Q: The target is a MarR family DNA-binding transcriptional regulator from Hyphomicrobiales. Which part of its surface does the binder cover?

Target: MENSDKPTLPFQSKAEWPFYWITRVSARYTFEMDRLLKQQGLDVSRWRVLSSLREHGNLSVSEIAEFCILKLNTTTKIVQRMAAEGLVKTRVSPSDARVTEVSLTEAGAEAGLKAAKTASRVFERTFTDISEDDLRRVNQVLEEIFERLA

Starting binder: GLTRREELALELDGMEKANEAFGDAKDAKIDYMKENGEDTSAAEKYFEEIQKEMDDAYDKVFDEYKKAQ

Backbone model:
Amino acid sequence: MENSDKPTLPFQSKAEWPFYWITRVSARYTFEMDRLLKQQGLDVSRWRVLSSLREHGNLSVSEIAEFCILKLNTTTKIVQRMAAEGLVKTRVSPSDARVTEVSLTEAGAEAGLKAAKTASRVFERTFTDISEDDLRRVNQVLEEIFERLA
Amino acid sequence: GLTRREELALELDGMEKANEAFGDAKDAKIDYMKENGEDTSAAEKYFEEIQKEMDDAYDKVFDEYKKAQ
């Protein structure tokens, strides 16, 4: 009885609830990208590391963890593997010996570019006939929601 | 069949995911304790010991991975 007295949302079904679609889109995108990246010897986590370094240049391990939304300890392990695979270089920061700086190798830059082309192909396929105005509006709404959930 | 390097890579992949999940569970438990006014120092030490064991296990597999062809 008490629950029937609460205001209801204008939504008739959960499919009208934005978080329903946000969750499903994110999961399907991640699955598809991971599948395609595995063919290149990568995965989504390594792609995010490469992308962050391509965009920002040199980053600390902690900055990479922040951009990739991963625990620092996990990021350290991933970066160590990528270094062993020749995709990144690490060094102790000259200004702070407690900081490990990470940068792309030539091979890492090539892997990052190949992954970016794969991501672009998925984007083009997914957003066919979706206007730039719609894309801009979606990004605005999602960013606002992201910040309100902080 | 998988090569030795591929088998080790799959094992490291799984350990990385487990490490992330452990971190999430630890943070959730510590946050719950703080919200209820509980002292967290013993739990934090226990989680640190588990983290060290997980790190040691990862490093052992990673050393083999680096040597594998």

A: A mostly helical patch rich in positive charge, running from the target's L70 to E85, with D43 and R46 alongside. The 69-residue binder lays two helices across it. All structures and binding outcomes here are computed, not measured.

Q: Is the mutant with E to N at binder position 20 predicted to be the better binder?

A: Yes, predicted better, and it becomes the running best. On the first helix, E20 lay against the target's L70 and K71 and hydrogen-bonded to T74 and the K71 backbone. N20 keeps all that, nestles against T74 and adds a backbone hydrogen bond to it. The shorter side chain seems to fit more snugly.

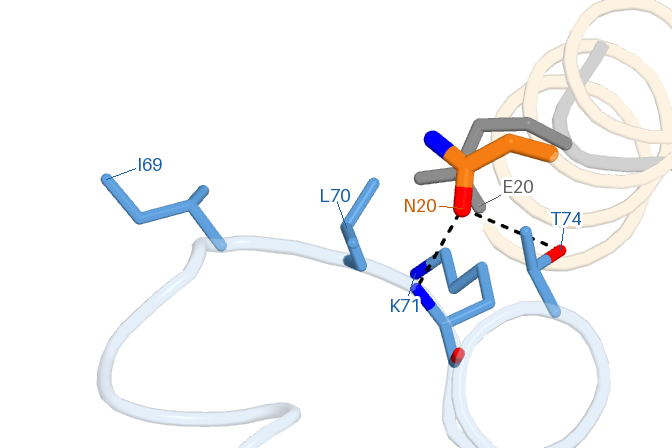
E to N at position 20, with the old side chain gray, the new one orange and target L70, K71 and T74 blue. Each close-up shows one of several predicted models, with close polar atoms joined by dashes; the description keeps to bonds found in a majority of the models.

Q: Is a mutant with N to K at position 19 and D to Q at 24 expected to bind worse?

A: Yes, far worse, with no reliable placement. N19 hydrogen-bonded to the target's N73 and T74 beside K77, and D24 formed a salt bridge with its K71. Both swaps make the binder more positive near lysines, a plausible cause, though their effects can't be separated.

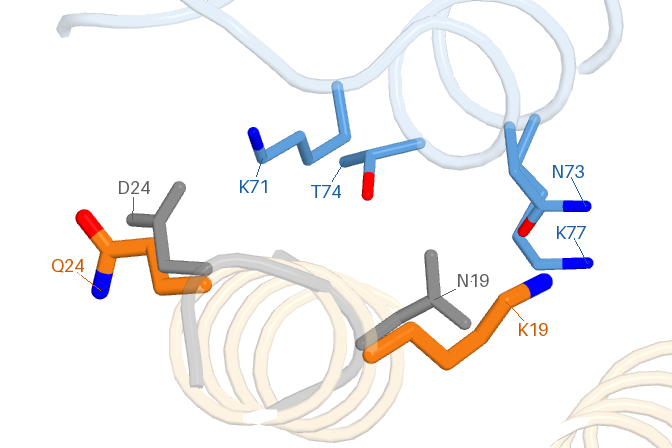
N to K at 19 and D to Q at 24, laid onto the earlier pose, near target K71, N73, T74 and K77.

Q: Is E to M at position 16 deleterious to predicted binding?

A: Yes, severely, and how the mutant would sit is uncertain. E16 rested on the target's I78 and bridged R46 and R81. Methionine offers those arginines no countercharge.

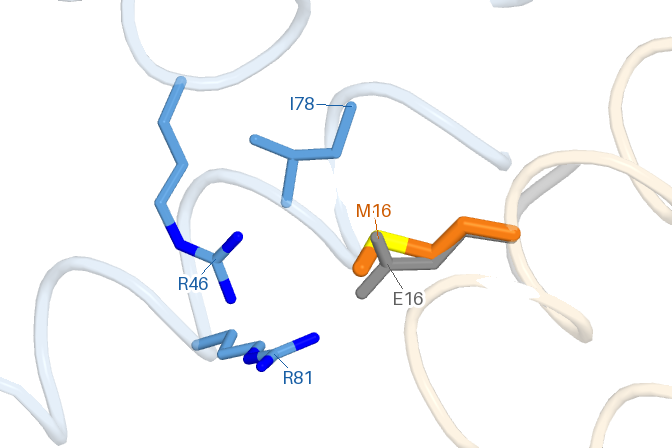
E to M at 16, near target R46, I78 and R81.

Q: What's the predicted binding outcome of N to L at position 20?

A: A large reduction, with no dependable binding arrangement. Leucine is about asparagine's size, but its side chain can't hydrogen-bond to the target's T74 or K71 backbone. This spot appears to need a polar group.

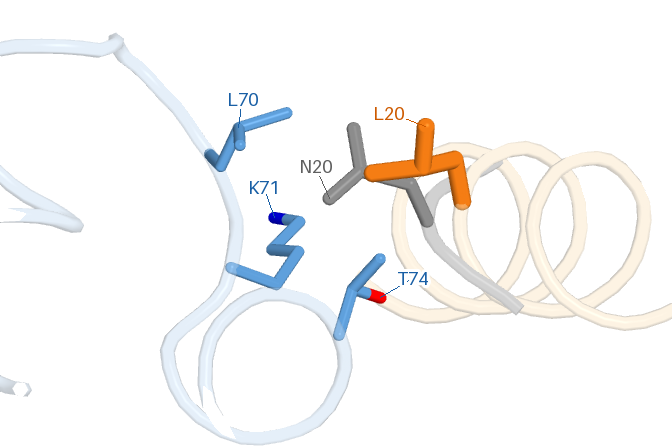
N to L at 20, near target L70, K71 and T74.

Q: Should N to Y at position 19 go into the affinity-maturation round?

A: No; it is predicted to undermine binding. The ring leans on the target's N73 and K77, but the hydrogen bonds to N73 and T74 disappear. A new salt bridge from binder D59 to K77 apparently doesn't compensate.

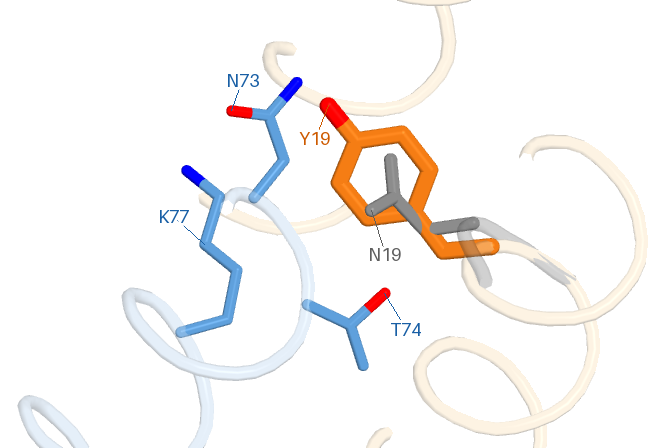
N to Y at 19, near target N73, T74 and K77.

Q: Is a mutant with Y to F at position 58 and F to L at 62 predicted to be the better binder?

A: No, predicted far worse, without a convincing docking position. On the second helix, Y58 lay against the target's K77, while F62 covered Q80, R81 and A84. The lost hydroxyl, the lost ring or both could be responsible.

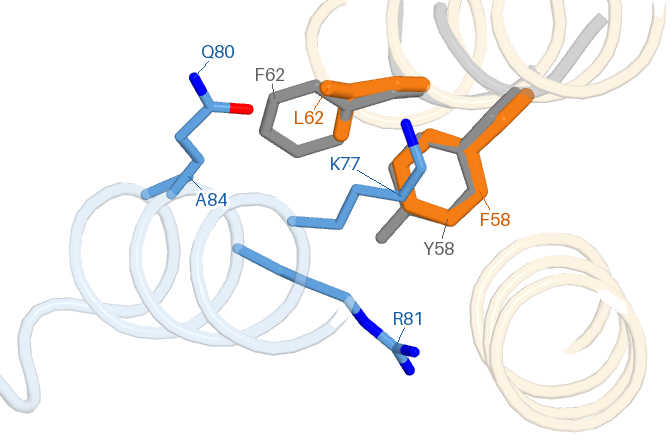
Y to F at 58 and F to L at 62, laid onto the earlier pose, near target K77, Q80, R81 and A84.

Q: Is D to W at position 55 expected to weaken binding?

A: Yes, greatly, and the mutant can't be placed with confidence. D55 formed a salt bridge with the target's K77. Tryptophan removes that charge and may also crowd the site.

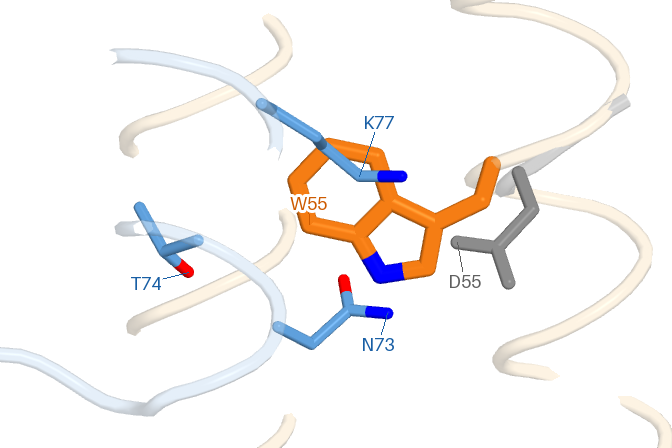
D to W at 55, laid onto the earlier pose, near target N73, T74 and K77.

Q: Is E to V at position 16 deleterious?

A: Yes, strongly so in the prediction. Valine still touches the target's I78, and binder Y58 gains a hydrogen bond to the K77 backbone, but the bridges to R46 and R81 vanish. As with methionine, the missing charge is the likely cause.

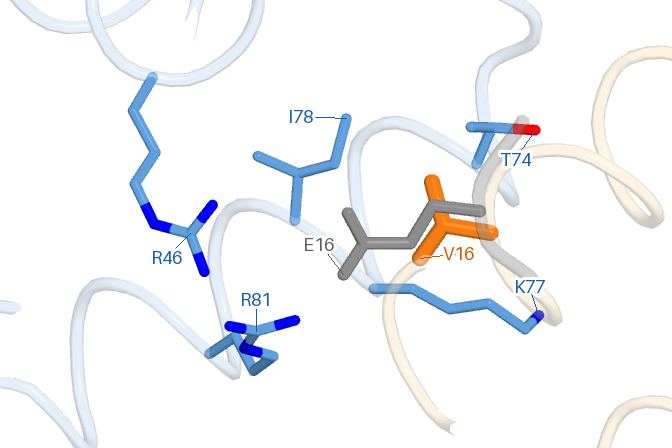
E to V at 16, near target R46, I78 and R81.

Q: What's the binding outcome of A to W at position 9?

A: A large predicted reduction, leaving no trustworthy pose. A9 hydrogen-bonded to the target's R81 through its backbone. Tryptophan has the same backbone, so its bulk probably prevents that close approach.

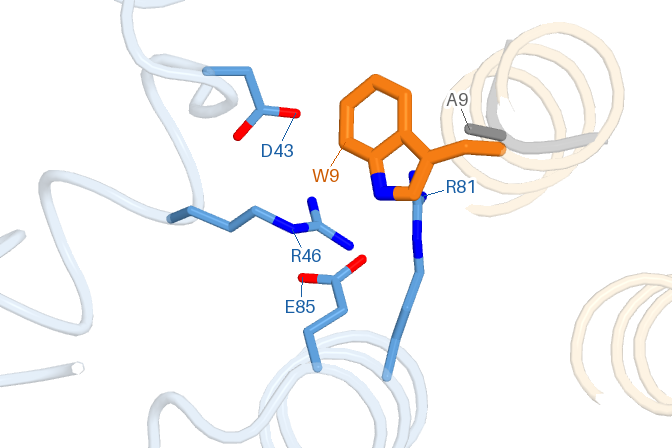
A to W at 9, laid onto the earlier pose, near target D43, R46, R81 and E85.

Q: Should N to D at position 19 go into the maturation round?

A: Yes; it is predicted to boost binding and joins N20 in the running best. Aspartate keeps asparagine's shape and its hydrogen bonds to the target's N73 and T74, adding one to the T74 backbone and a salt bridge with K77. Binder D55 replaces Q51 in bonding to N73, and N20 loses a bond to T74. Matching the lysine's charge likely drives the gain.

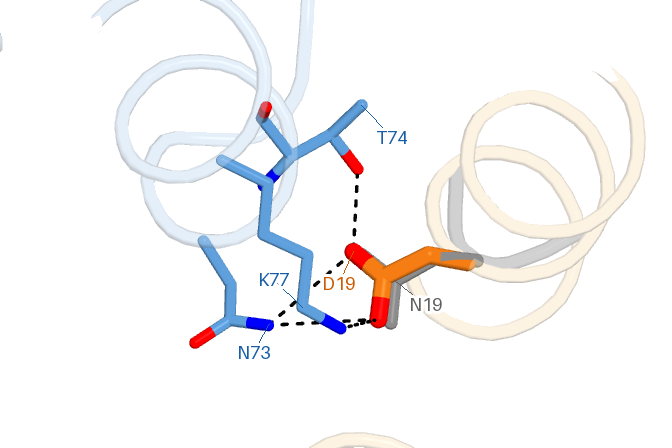
N to D at 19, near target N73, T74 and K77.

Q: Is a mutant with L to E at position 12 and Y to L at 58 predicted to be the better binder?

A: No, predicted far worse, and its placement is unresolved. L12 rested against the target's R81, and Y58 against K77. Both swaps may disturb that packing, but this mutant can't apportion the blame.

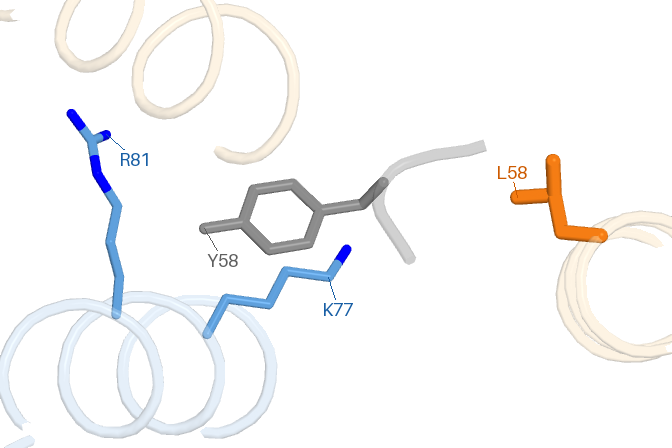
Y to L at 58, laid onto the earlier pose, near target K77 and R81.

Q: Is L to E at position 12, alone, expected to bind worse?

A: Yes, far worse, again without a reliable pose, so this swap suffices for a large loss. An acid beside the target's R81 sounds attractive, but arginine also has a hydrocarbon stem, and leucine's nonpolar contact seems to matter more.

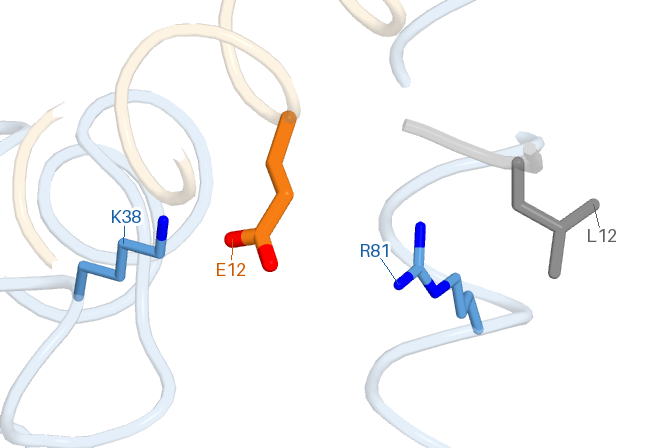
L to E at 12, laid onto the earlier pose, near target K38 and R81.

Q: With D19 now in place, is E to M at position 16 deleterious?

A: Yes, predicted to be very damaging. Methionine touches the target's T74, K77 and I78 but gives up the bridges to R46 and R81. Binder N20 regains a bond to T74, while D19 loses its bonds there and A9 its bond to R81. Extra packing seems a poor substitute for charge.

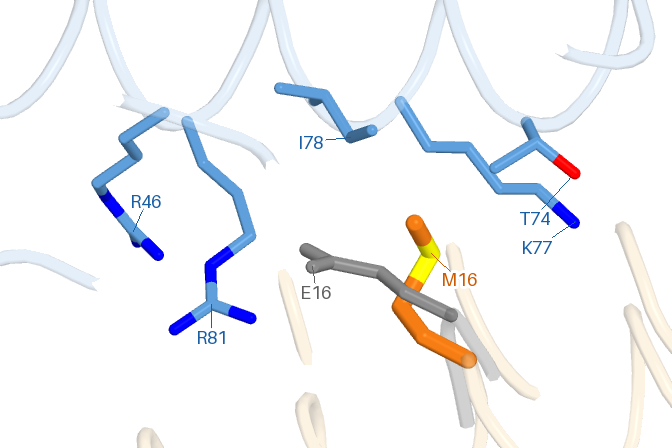
E to M at 16, near target R46, T74, K77, I78 and R81.

Q: What's the binding outcome of R to F at position 5?

A: No meaningful predicted shift, so R5 stays. Neither side chain makes lasting contact with the target. Binder E16 now sits near the like-charged target D43, without evident cost.

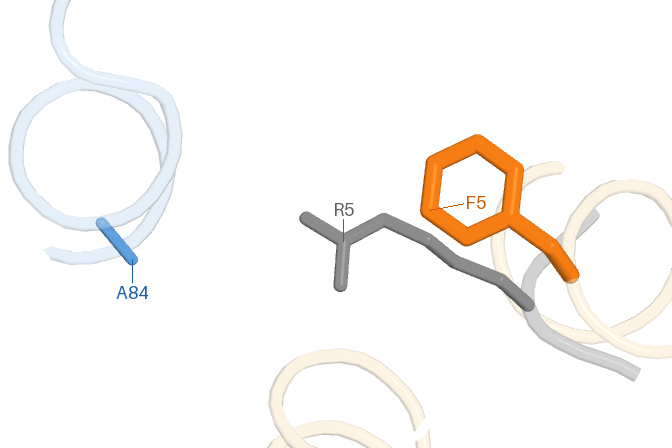
R to F at 5, with target A84.

Q: Should A to K at position 21 and Y to W at 65 go into the maturation round?

A: Yes; together they are predicted to boost binding, and both enter the running best. Y65 touched and hydrogen-bonded to the target's E85. W65 loses that bond but spreads across R81, A84 and E85. Position 21 has no persistent target contact either way, so the broader ring is the likelier contributor, though neither swap appears alone.

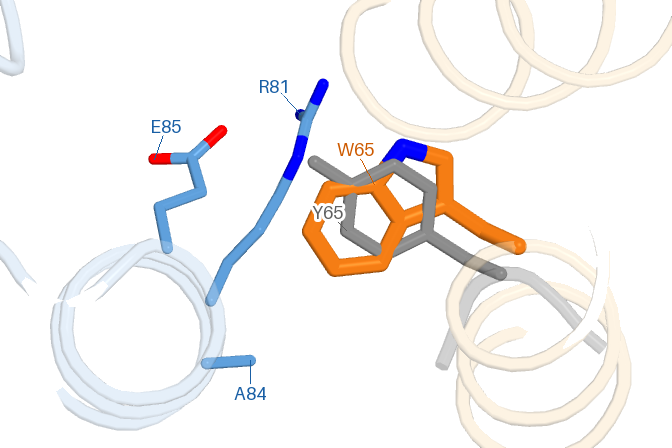
Y to W at 65, near target R81, A84 and E85.

Q: Is the mutant with W to N at position 65 predicted to be the better binder?

A: No, predicted worse. Asparagine no longer holds contact with the target's R81, A84 or E85, and binder K66 slips off A84. That suggests a large ring is useful here.

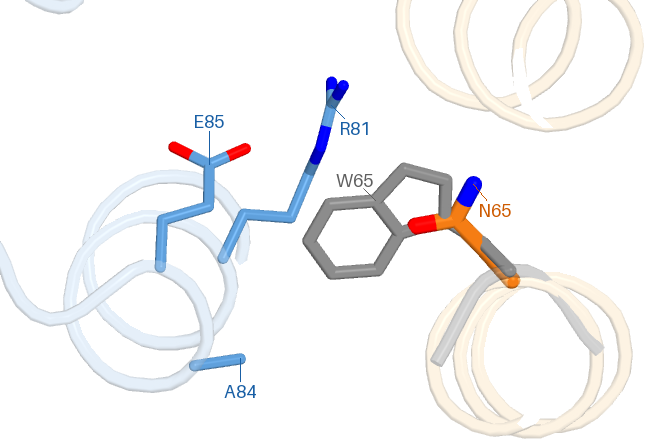
W to N at 65, near target R81, A84 and E85.

Q: Is D to N at position 13 expected to weaken binding?

A: No, predicted binding is about equal, so D13 stays. It bridged the target's R81 but sat near the like-charged D43. Asparagine avoids that repulsion and keeps a hydrogen bond to R81, while binder E16 ends up near D43. The changes may roughly cancel.

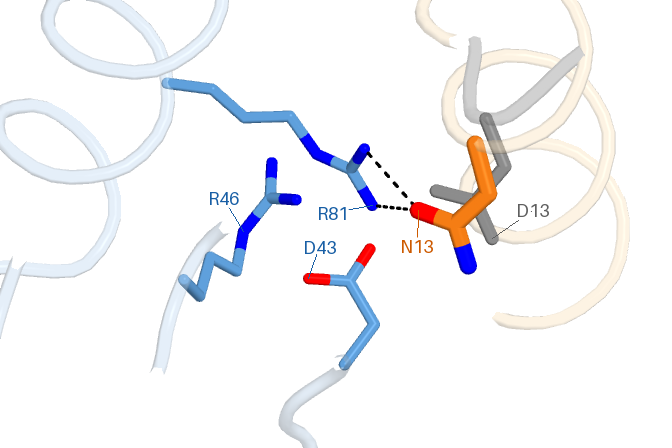
D to N at 13, near target D43, R46 and R81.

Q: Which design comes out best overall?

A: The one carrying N to D at 19, E to N at 20, A to K at 21 and Y to W at 65. It is predicted to bind far better than the start, with a confidently modelled interface.

Final binder: GLTRREELALELDGMEKADNKFGDAKDAKIDYMKENGEDTSAAEKYFEEIQKEMDDAYDKVFDEWKKAQ

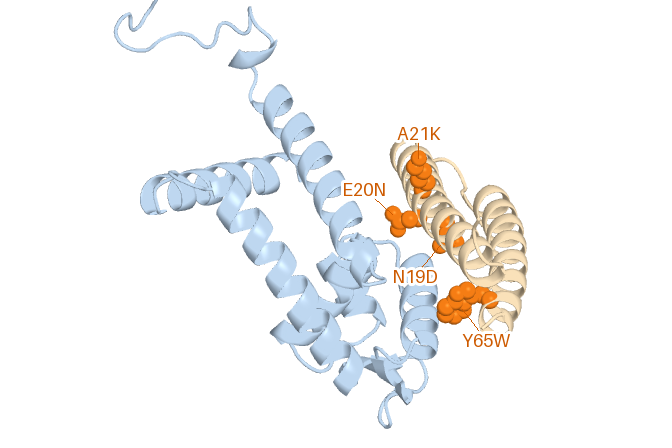
The final complex, with the target pale blue, the binder pale orange and the changed side chains as orange spheres.

Q: What does this target want from a binder?

A: The predictions favor acids facing its basic residues: binder E16 at target R81, and D19 and D55 at K77. Binder D24 and D27 also pair with target K71, though their individual worth is unknown. Position 20 favors a short polar side chain bonding to the target's T74 and K71 backbone.

Around those, the predictions favor a small residue at binder position 9, leucine at 12 and a broad ring at 65, with Y58 and F62 kept together over the target's K77 to A84. Positions 5 and 13 tolerate the swaps tried. Avoid nonpolar replacements at 16 and 20, bulky rings at 9, 19 and 55, and an acid at 12, even with an arginine beside it.